Q: The target is ribosomal protein S27a: MTSLYKTFFETEPLDRPVPRPRLGGDPLHLWCKTTTGKTISLKVGLLYTVDNVKSVLQDKEGIPHDQQRLIYAGKQMEDGRTLSSYKVPNNATIHLALRLAGC

The starting nanobody, numbered sequentially, is: EVQLVESGGGLVQPGGSLRLSCVGSGRIDSRHSMGWYRQAPGQEPEFLARISSDGRITYADSVKGRFTISRDLAKSTVYLQMDYLKPEDTAVYYCNAMKSYGYPLAWGQGTQVTVSS

Modelled complex:
Amino acid sequence: MTSLYKTFFETEPLDRPVPRPRLGGDPLHLWCKTTTGKTISLKVGLLYTVDNVKSVLQDKEGIPHDQQRLIYAGKQMEDGRTLSSYKVPNNATIHLALRLAGC
Amino acid sequence: EVQLVESGGGLVQPGGSLRLSCVGSGRIDSRHSMGWYRQAPGQEPEFLARISSDGRITYADSVKGRFTISRDLAKSTVYLQMDYLKPEDTAVYYCNAMKSYGYPLAWGQGTQVTVSS
């Protein structure tokens, strides 16, 4: 286990019959780039869902959750999927496009 | 300090149903996002369902239509109703609480669900 894991998560139990998942998943730092060129720093985890990331952006930047389209590696990310399902590496850049009403 | 306790796991036959409960204590309330994950041996944790603090519900595609998340705010409890269970649903099920801006607060200890004939 890396020192980064120890910073965010509990120690891994050796004697326990049931493994405990790491809180929030493996730590992940993202750069979210908007269409206006602004870059937003996000500290999240691989077990975060895309919906969860949109909520973080809403709270941090005031951008309504329902107006957000998050794009990684040319793929629009779906709310019900975790960042790990998209294999997002640490320090990755994701793109935020704003959804127009009715689109 | 935030504490979560899962219950309701057990052995069930294929096609059966179980209802899991997750009771929160400490500073957990309706302003927290509550969700369920599961982990089978040797696998990464899999997201199942979440109720966000604003009431938005999100399901993973793998369980949509079979699992239903709900909560009882008066009891600080979130539920996972699991229907049409299959052997591949066998795992330890964990509940999770997070603040609306994404910082993790707590995981429960897990409850074992085994689907076997």
């Amino acid at each position: 286990m890396t020192s980064l894991y120890k910073t965010f998560f509990e120690t891994e139990p050796l004697d326990r019959p049931v493994p405990r998942p790491r809180l929030g998943g493996d730590p992940l730092h993202l750069w979210c780039k908007t269409t206006t060129g602004k870059t937003i720093s996000l500290k999240v985890g691989l077990l975060y869902t895309v919906d969860n990331v949109k909520s973080v952006l809403q709270d941090k930047e005031g951008i309504p959750h329902d107006q957000q389209r998050l794009i990684y590696a040319g793929k629009q990310m779906e709310d019900g999927r975790t960042l790990s399902s998209y294999k997002v590496p640490n320090n990755a850049t994701i793109h935020l496009a704003l959804r127009l009403a009715g689109c | 300090e935030v504490q979560l306790v899962e219950s309701g796991g057990g052995l069930v036959q294929p096609g059966g149903s179980l209802r899991l409960s997750c009771v929160g204590s400490g500073r957990i309330d309706s302003r927290h996002s509550m969700g369920w994950y599961r982990q089978a041996p040797g696998q990464e944790p899999e997201f199942l369902a979440r109720i966000s603090s604003d009431g938005r519900i999100t399901y993973a595609d793998s369980v949509k239509g079979r699992f239903t998340i709900s909560r009882d705010l008066a009891k600080s409890t979130v539920y996972l109703q699991m229907d049409y269970l299959k052997p591949e649903d066998t795992a330890v099920y964990y509940c999770n609480a997070m603040k609306s801006y994404g910082y993790p607060l707590a995981w429960g200890q897990g409850t074992q669900v085994t689907v076997s004939s």

A: All structures and binding outcomes here are computed predictions, not measurements.

Q: How does a nanobody with threonine 58 to proline and leucine 105 to phenylalanine stack up against the starting design?

A: Far behind in predicted binding. Thr58 in CDR2 only grazes the target's Asp51, Asp79 and Gly80, and Leu105 in CDR3 has no steady contact. The mutant has no reliable pose. Proline may distort the backbone, but neither mutation can be singled out.

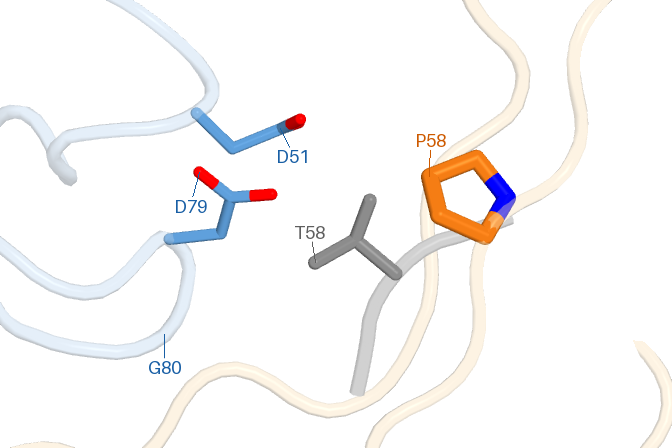
Threonine 58 to proline near target Asp51, Asp79 and Gly80, with the old side chain gray, the new one orange and target residues blue. Only one of the repeated predictions is pictured each time, with dashes for its possible hydrogen bonds; the text goes by what most predictions agree on, which may be fewer bonds.

Q: Would serine 100 to glycine leave binding unaffected?

A: Essentially, yes, in the prediction. Ser100 in CDR3 hydrogen-bonds to target Asp59, which glycine merely brushes. That bond seems dispensable, and the starting design stays.

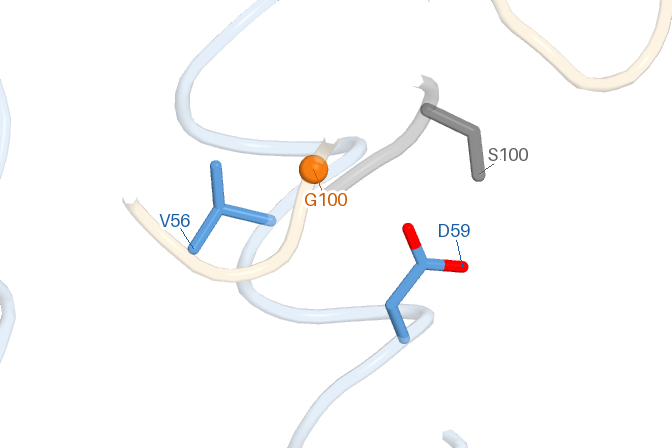
Serine 100 to glycine, with target Val56 and Asp59.

Q: Is methionine 98 to isoleucine with glycine 102 to aspartate a gain, a loss or neutral?

A: A predicted loss. Both CDR3 residues meet target Tyr48, Met98 by packing and Gly102 through a backbone hydrogen bond. The mutant's placement is uncertain; either a branched side chain or a less flexible loop could spoil the fit.

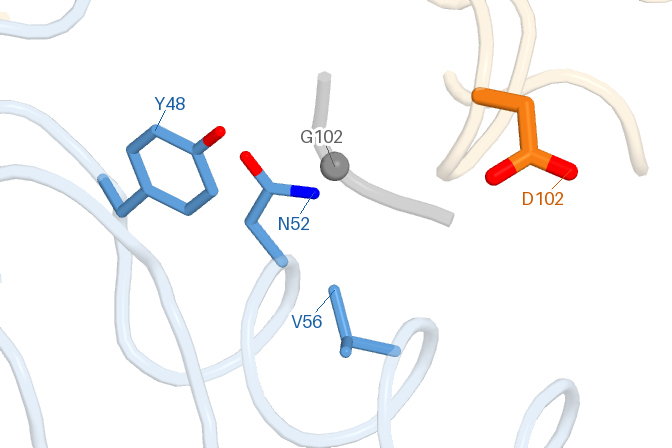
Glycine 102 to aspartate on the earlier pose, with target Tyr48, Asn52 and Val56.

Q: How does asparagine 96 to aspartate look for binding?

A: Very poor in the model, with no dependable pose. Asn96 in CDR3 has no steady target contact, so contacts don't explain this. The new charge may disturb the base of the loop.

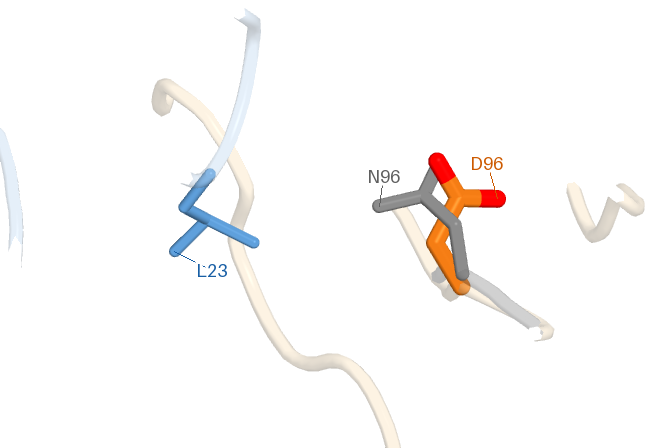
Asparagine 96 to aspartate on the earlier pose, with target Leu23.

Q: Where does arginine 50 to lysine with leucine 105 to alanine stand against the best design so far?

A: Behind it in predicted binding, without a settled pose. Arg50 in CDR2 hydrogen-bonds to target Thr49, forms a salt bridge with Asp51 and rests against Asn52. Lysine keeps the charge but offers fewer hydrogen-bonding groups, though trimming the binder's Leu105 could also matter.

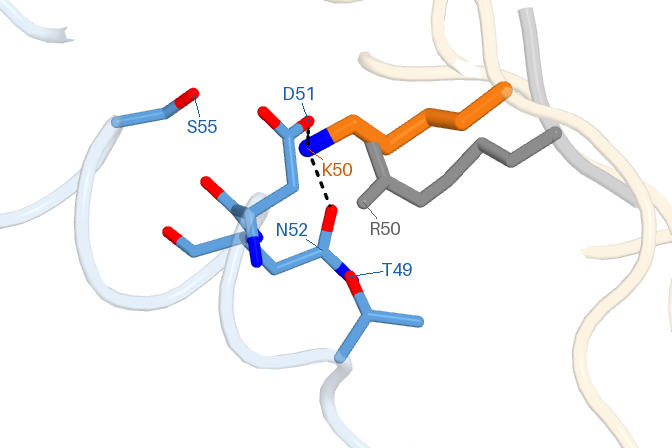
Arginine 50 to lysine, with target Thr49, Asp51, Asn52 and Ser55.

Q: Is it true that serine 100 to glutamate makes no difference?

A: No, predicted binding drops. The hydrogen bond to target Asp59 goes and glutamate finds no steady partner, although the binder's Pro104 now packs against target Tyr48. Since glycine is tolerated here, the likelier problem is added bulk or negative charge near Asp59.

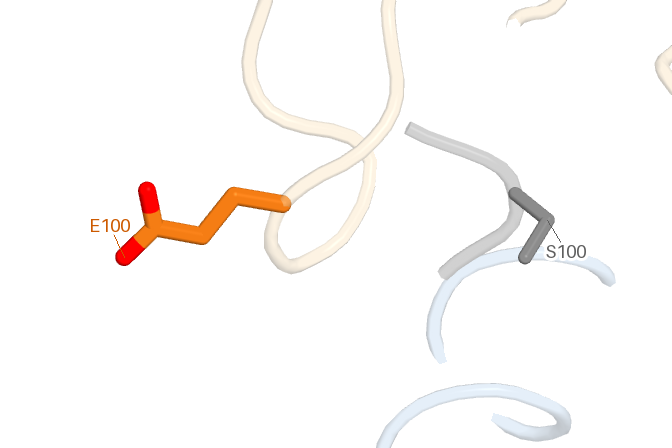
Serine 100 to glutamate, with the old binder on the new pose and no target residue close enough to draw.

Q: How would you label arginine 56 to tyrosine with tyrosine 101 to tryptophan?

A: A large predicted loss, with no trustworthy pose. Arg56 in CDR2 forms a salt bridge with target Asp51 and lies against His65, while Tyr101 in CDR3 leans on target Asp59. Tyrosine cannot supply arginine's charge, but the bulkier tryptophan may contribute too.

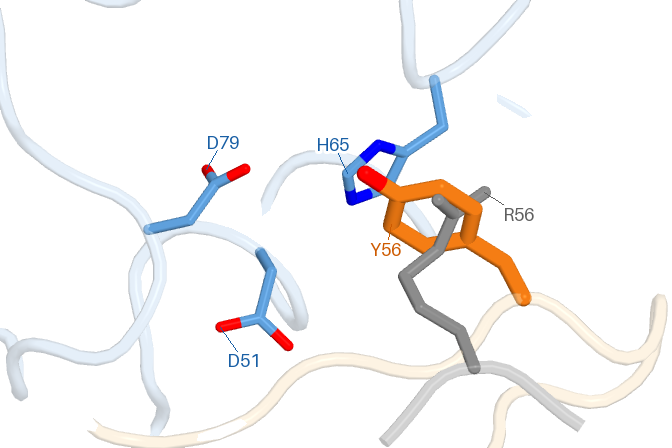
Arginine 56 to tyrosine, with target Asp51, His65 and Asp79.

Q: What is the outlook for methionine 98 to lysine with glycine 102 to leucine?

A: Poor: predicted binding falls sharply, and no clear pose emerges. The binder's packing and backbone hydrogen bond at target Tyr48 are again both at stake. A charge at 98 or bulk at 102 may be unwelcome there.

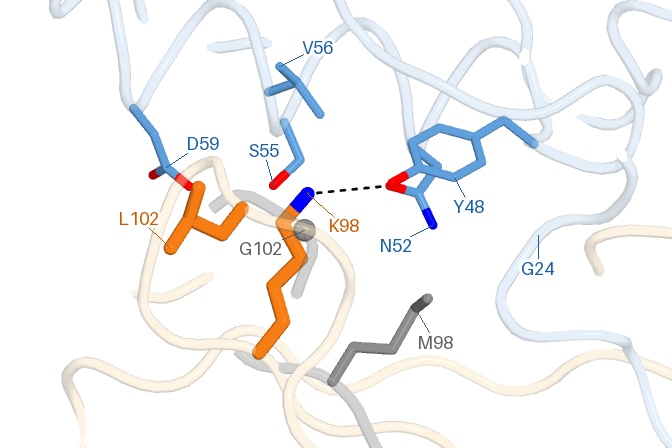
Methionine 98 to lysine and glycine 102 to leucine, with target residues including Tyr48, Asn52 and Val56.

Q: How does arginine 56 to leucine compare with the best design so far?

A: Far behind in the prediction, with no reliable placement. This mutation isolates the binder's Arg56. Leucine can neither pair with target Asp51 nor reach as far toward His65, suggesting that the long, positive side chain anchors the complex.

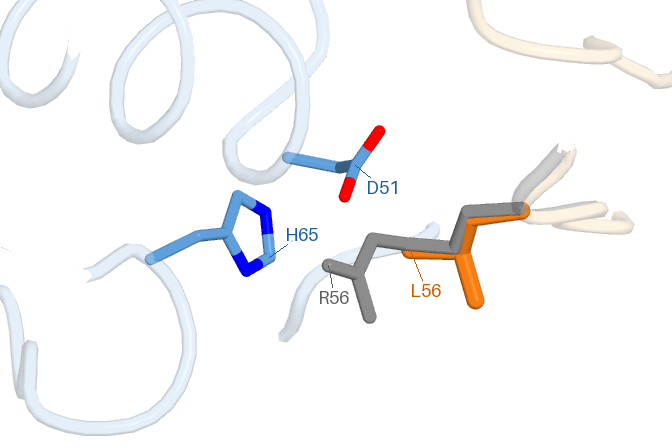
Arginine 56 to leucine on the earlier pose, with target Asp51 and His65.

Q: Would serine 52 to arginine with arginine 56 to histidine leave binding unchanged?

A: No, it is expected to drop, and the pose is uncertain. Ser52 in CDR2 hydrogen-bonds to target Asp51, Arg56's salt-bridge partner. Histidine is shorter and mostly neutral, and an arginine at 52 apparently cannot compensate.

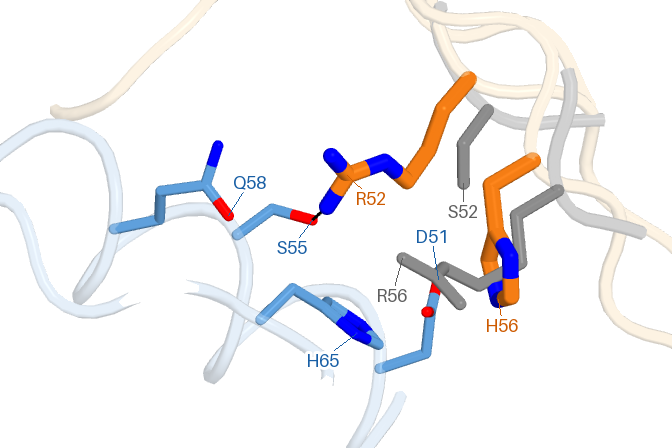
Serine 52 to arginine and arginine 56 to histidine, with target Asp51, Ser55, Gln58 and His65.

Q: Gain, loss or neutral for arginine 56 to methionine with glycine 102 to aspartate?

A: A large computed loss, without a convincing pose. Methionine is long but cannot form the salt bridge to target Asp51. Aspartate may also disturb the backbone bond to target Tyr48, so the blame cannot be divided.

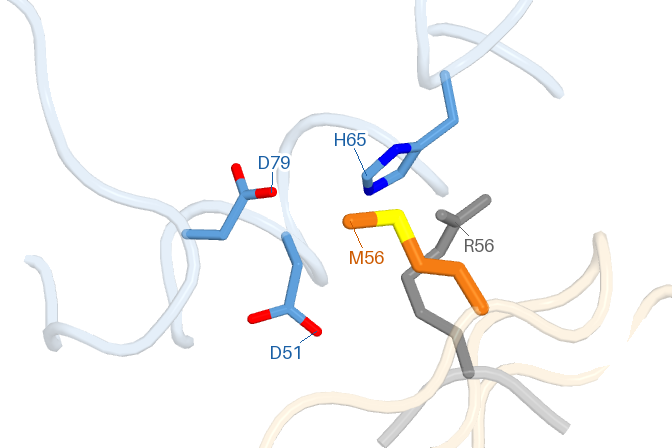
Arginine 56 to methionine, with target Asp51, His65 and Asp79.

Q: How does tyrosine 103 to asparagine look?

A: Unremarkable, with predicted binding about the same. Either residue at this CDR3 position only skims target Tyr48, so the ring seems to add little in this pose. The binder's Ser100 loses its bond to target Asp59. The starting design remains the best so far.

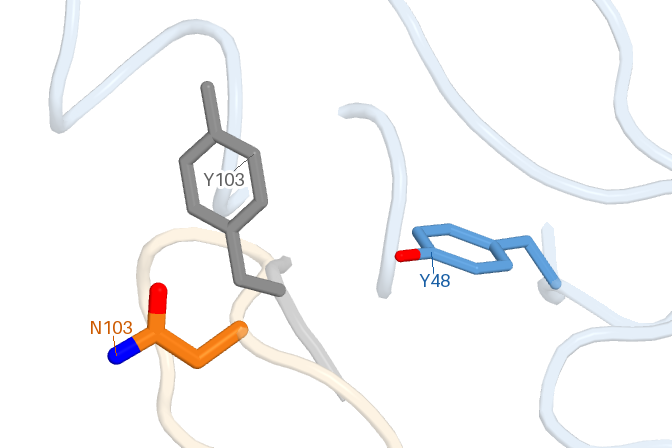
Tyrosine 103 to asparagine, with target Tyr48.

Q: How does arginine 50 to glutamine with isoleucine 57 to leucine stack up?

A: Ahead in predicted binding, so both mutations carry forward. Gln50 gives up the salt bridge but hydrogen-bonds to target Thr49, Asp51 and Asn52; its amide can both donate and accept, which plausibly suits this polar patch. Position 57 in CDR2 has no steady contact before or after, yet may contribute. The pose shifts, with the binder's Arg56 bonding to target Ser55 and its Tyr103 packing against target Lys43 and Val44.

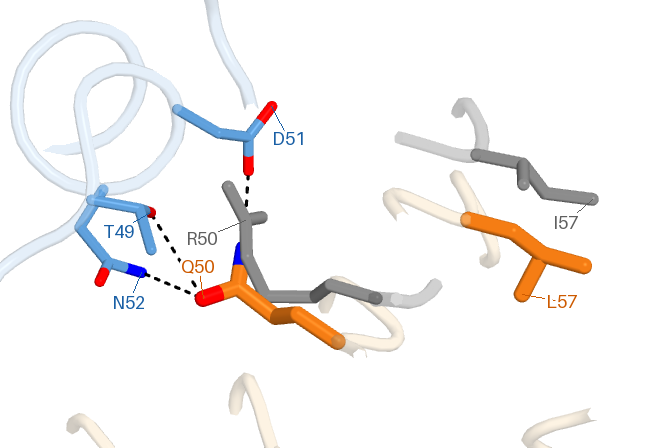
Arginine 50 to glutamine and isoleucine 57 to leucine, with target Thr49, Asp51 and Asn52.

Q: Is binding indifferent to proline 104 to arginine?

A: No, the model has it weakening. Pro104 in CDR3 has no steady contact, and arginine just grazes target Tyr48. As the pose shifts, the binder's Phe47 and Trp107 gain packing on target Thr82 and Arg20 respectively, but its Tyr103 leaves target Pro27. That loss, or a looser loop, may outweigh the gains, and proline stays.

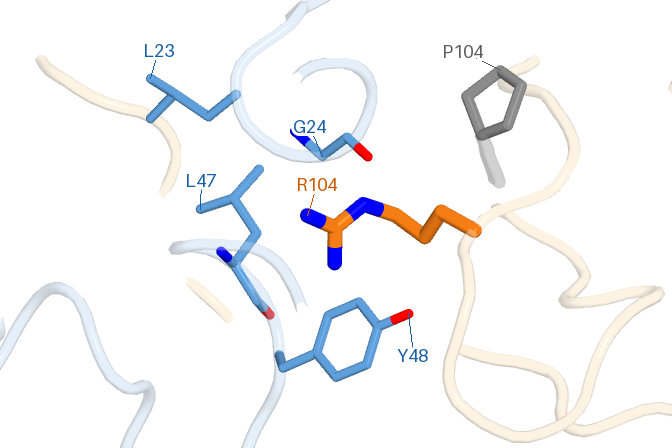
Proline 104 to arginine, with the old binder on the new pose and target Leu23, Gly24, Leu47 and Tyr48.

Q: What label fits proline 104 to arginine together with leucine 105 to glutamate?

A: A predicted gain, and both are kept. Leu105 by now packs against target Tyr48; Glu105 only brushes that ring and target Gly24 and Gly45, and Arg104 also touches Tyr48 lightly. The pose moves, bringing the binder's Phe47 onto target Thr82 and its Trp107 onto target Gly24, while its Gly102 loses the bond to Tyr48. Arginine alone is unfavorable, so glutamate makes the difference in this setting, perhaps by balancing the neighboring charge.

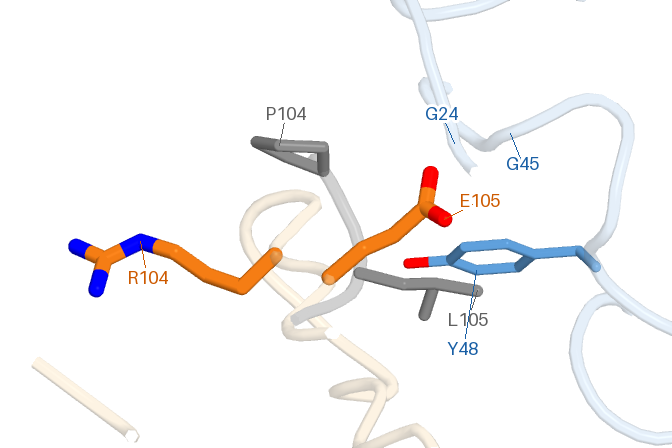
Proline 104 to arginine and leucine 105 to glutamate, with the old binder on the new pose and target Gly24, Gly45 and Tyr48.

Q: How do tyrosine 103 to histidine and glutamate 105 to glutamine look together?

A: Poor; predicted binding deteriorates, so neither is kept. Tyr103 now spans target Pro27, Lys43, Val44 and Tyr48, whereas the smaller histidine holds only Lys43. Gln105 packs against Tyr48, and the shifted pose adds a hydrogen bond from the binder's Arg56 to target His65 and packing from its Tyr101 to target Asp59. Lost aromatic surface or lost charge could each explain the drop.

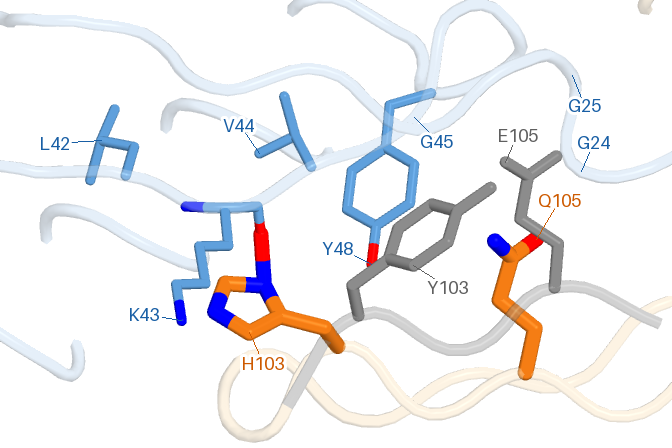
Tyrosine 103 to histidine and glutamate 105 to glutamine, with target residues including Lys43, Val44 and Tyr48.

Q: How does lysine 99 to arginine fare against the best design so far?

A: It comes out ahead in predicted binding and is kept. Lys99 in CDR3 makes a backbone hydrogen bond to target Tyr48, while Arg99 only skims Tyr48 and Val56, and the binder's Ser100 loses its bond to target Asp59. The contacts don't explain the improvement.

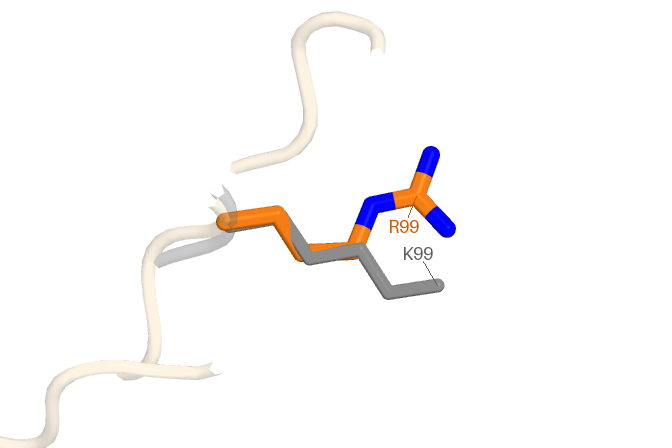
Lysine 99 to arginine, with no target residue close enough to draw.

Q: Which design is best overall?

A: That last mutant, carrying Gln50, Leu57, Arg99, Arg104 and Glu105. Its predicted binding is far better than the starting design's, and its interface is modelled with confidence.

Its sequence is: EVQLVESGGGLVQPGGSLRLSCVGSGRIDSRHSMGWYRQAPGQEPEFLAQISSDGRLTYADSVKGRFTISRDLAKSTVYLQMDYLKPEDTAVYYCNAMRSYGYREAWGQGTQVTVSS

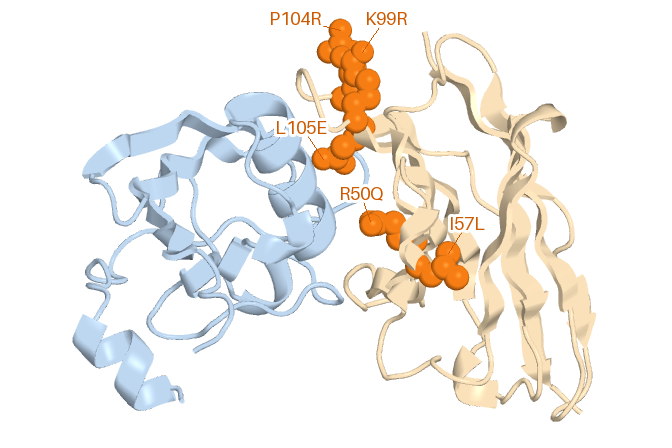
The final complex, with the target pale blue, the binder pale orange and side chains that differ from the start as orange spheres.

Q: What does this target want from a binder?

A: The predictions favor polar partners around the target's Thr49, Asp51 and Asn52: glutamine at binder position 50, introduced alongside Leu57, and above all arginine at 56 for the salt bridge.

Around target Tyr48, they favor Met98 and a large aromatic at 103 that also reaches target Pro27, Lys43 and Val44. Arg104, whose backbone bonds to Tyr48 in the final model, is favored when paired with Glu105, and arginine is preferred to lysine at 99. The framework's Tyr37, Pro45 and Trp107 cover target Leu47, and its Phe47 lies against target Thr49, Gly80 and Thr82, though no mutant tests these.

The predictions argue against replacing Arg56, placing acidic residues at 96 or 100, or introducing Arg104 alone. Changing Met98 and Gly102 together is also disfavored.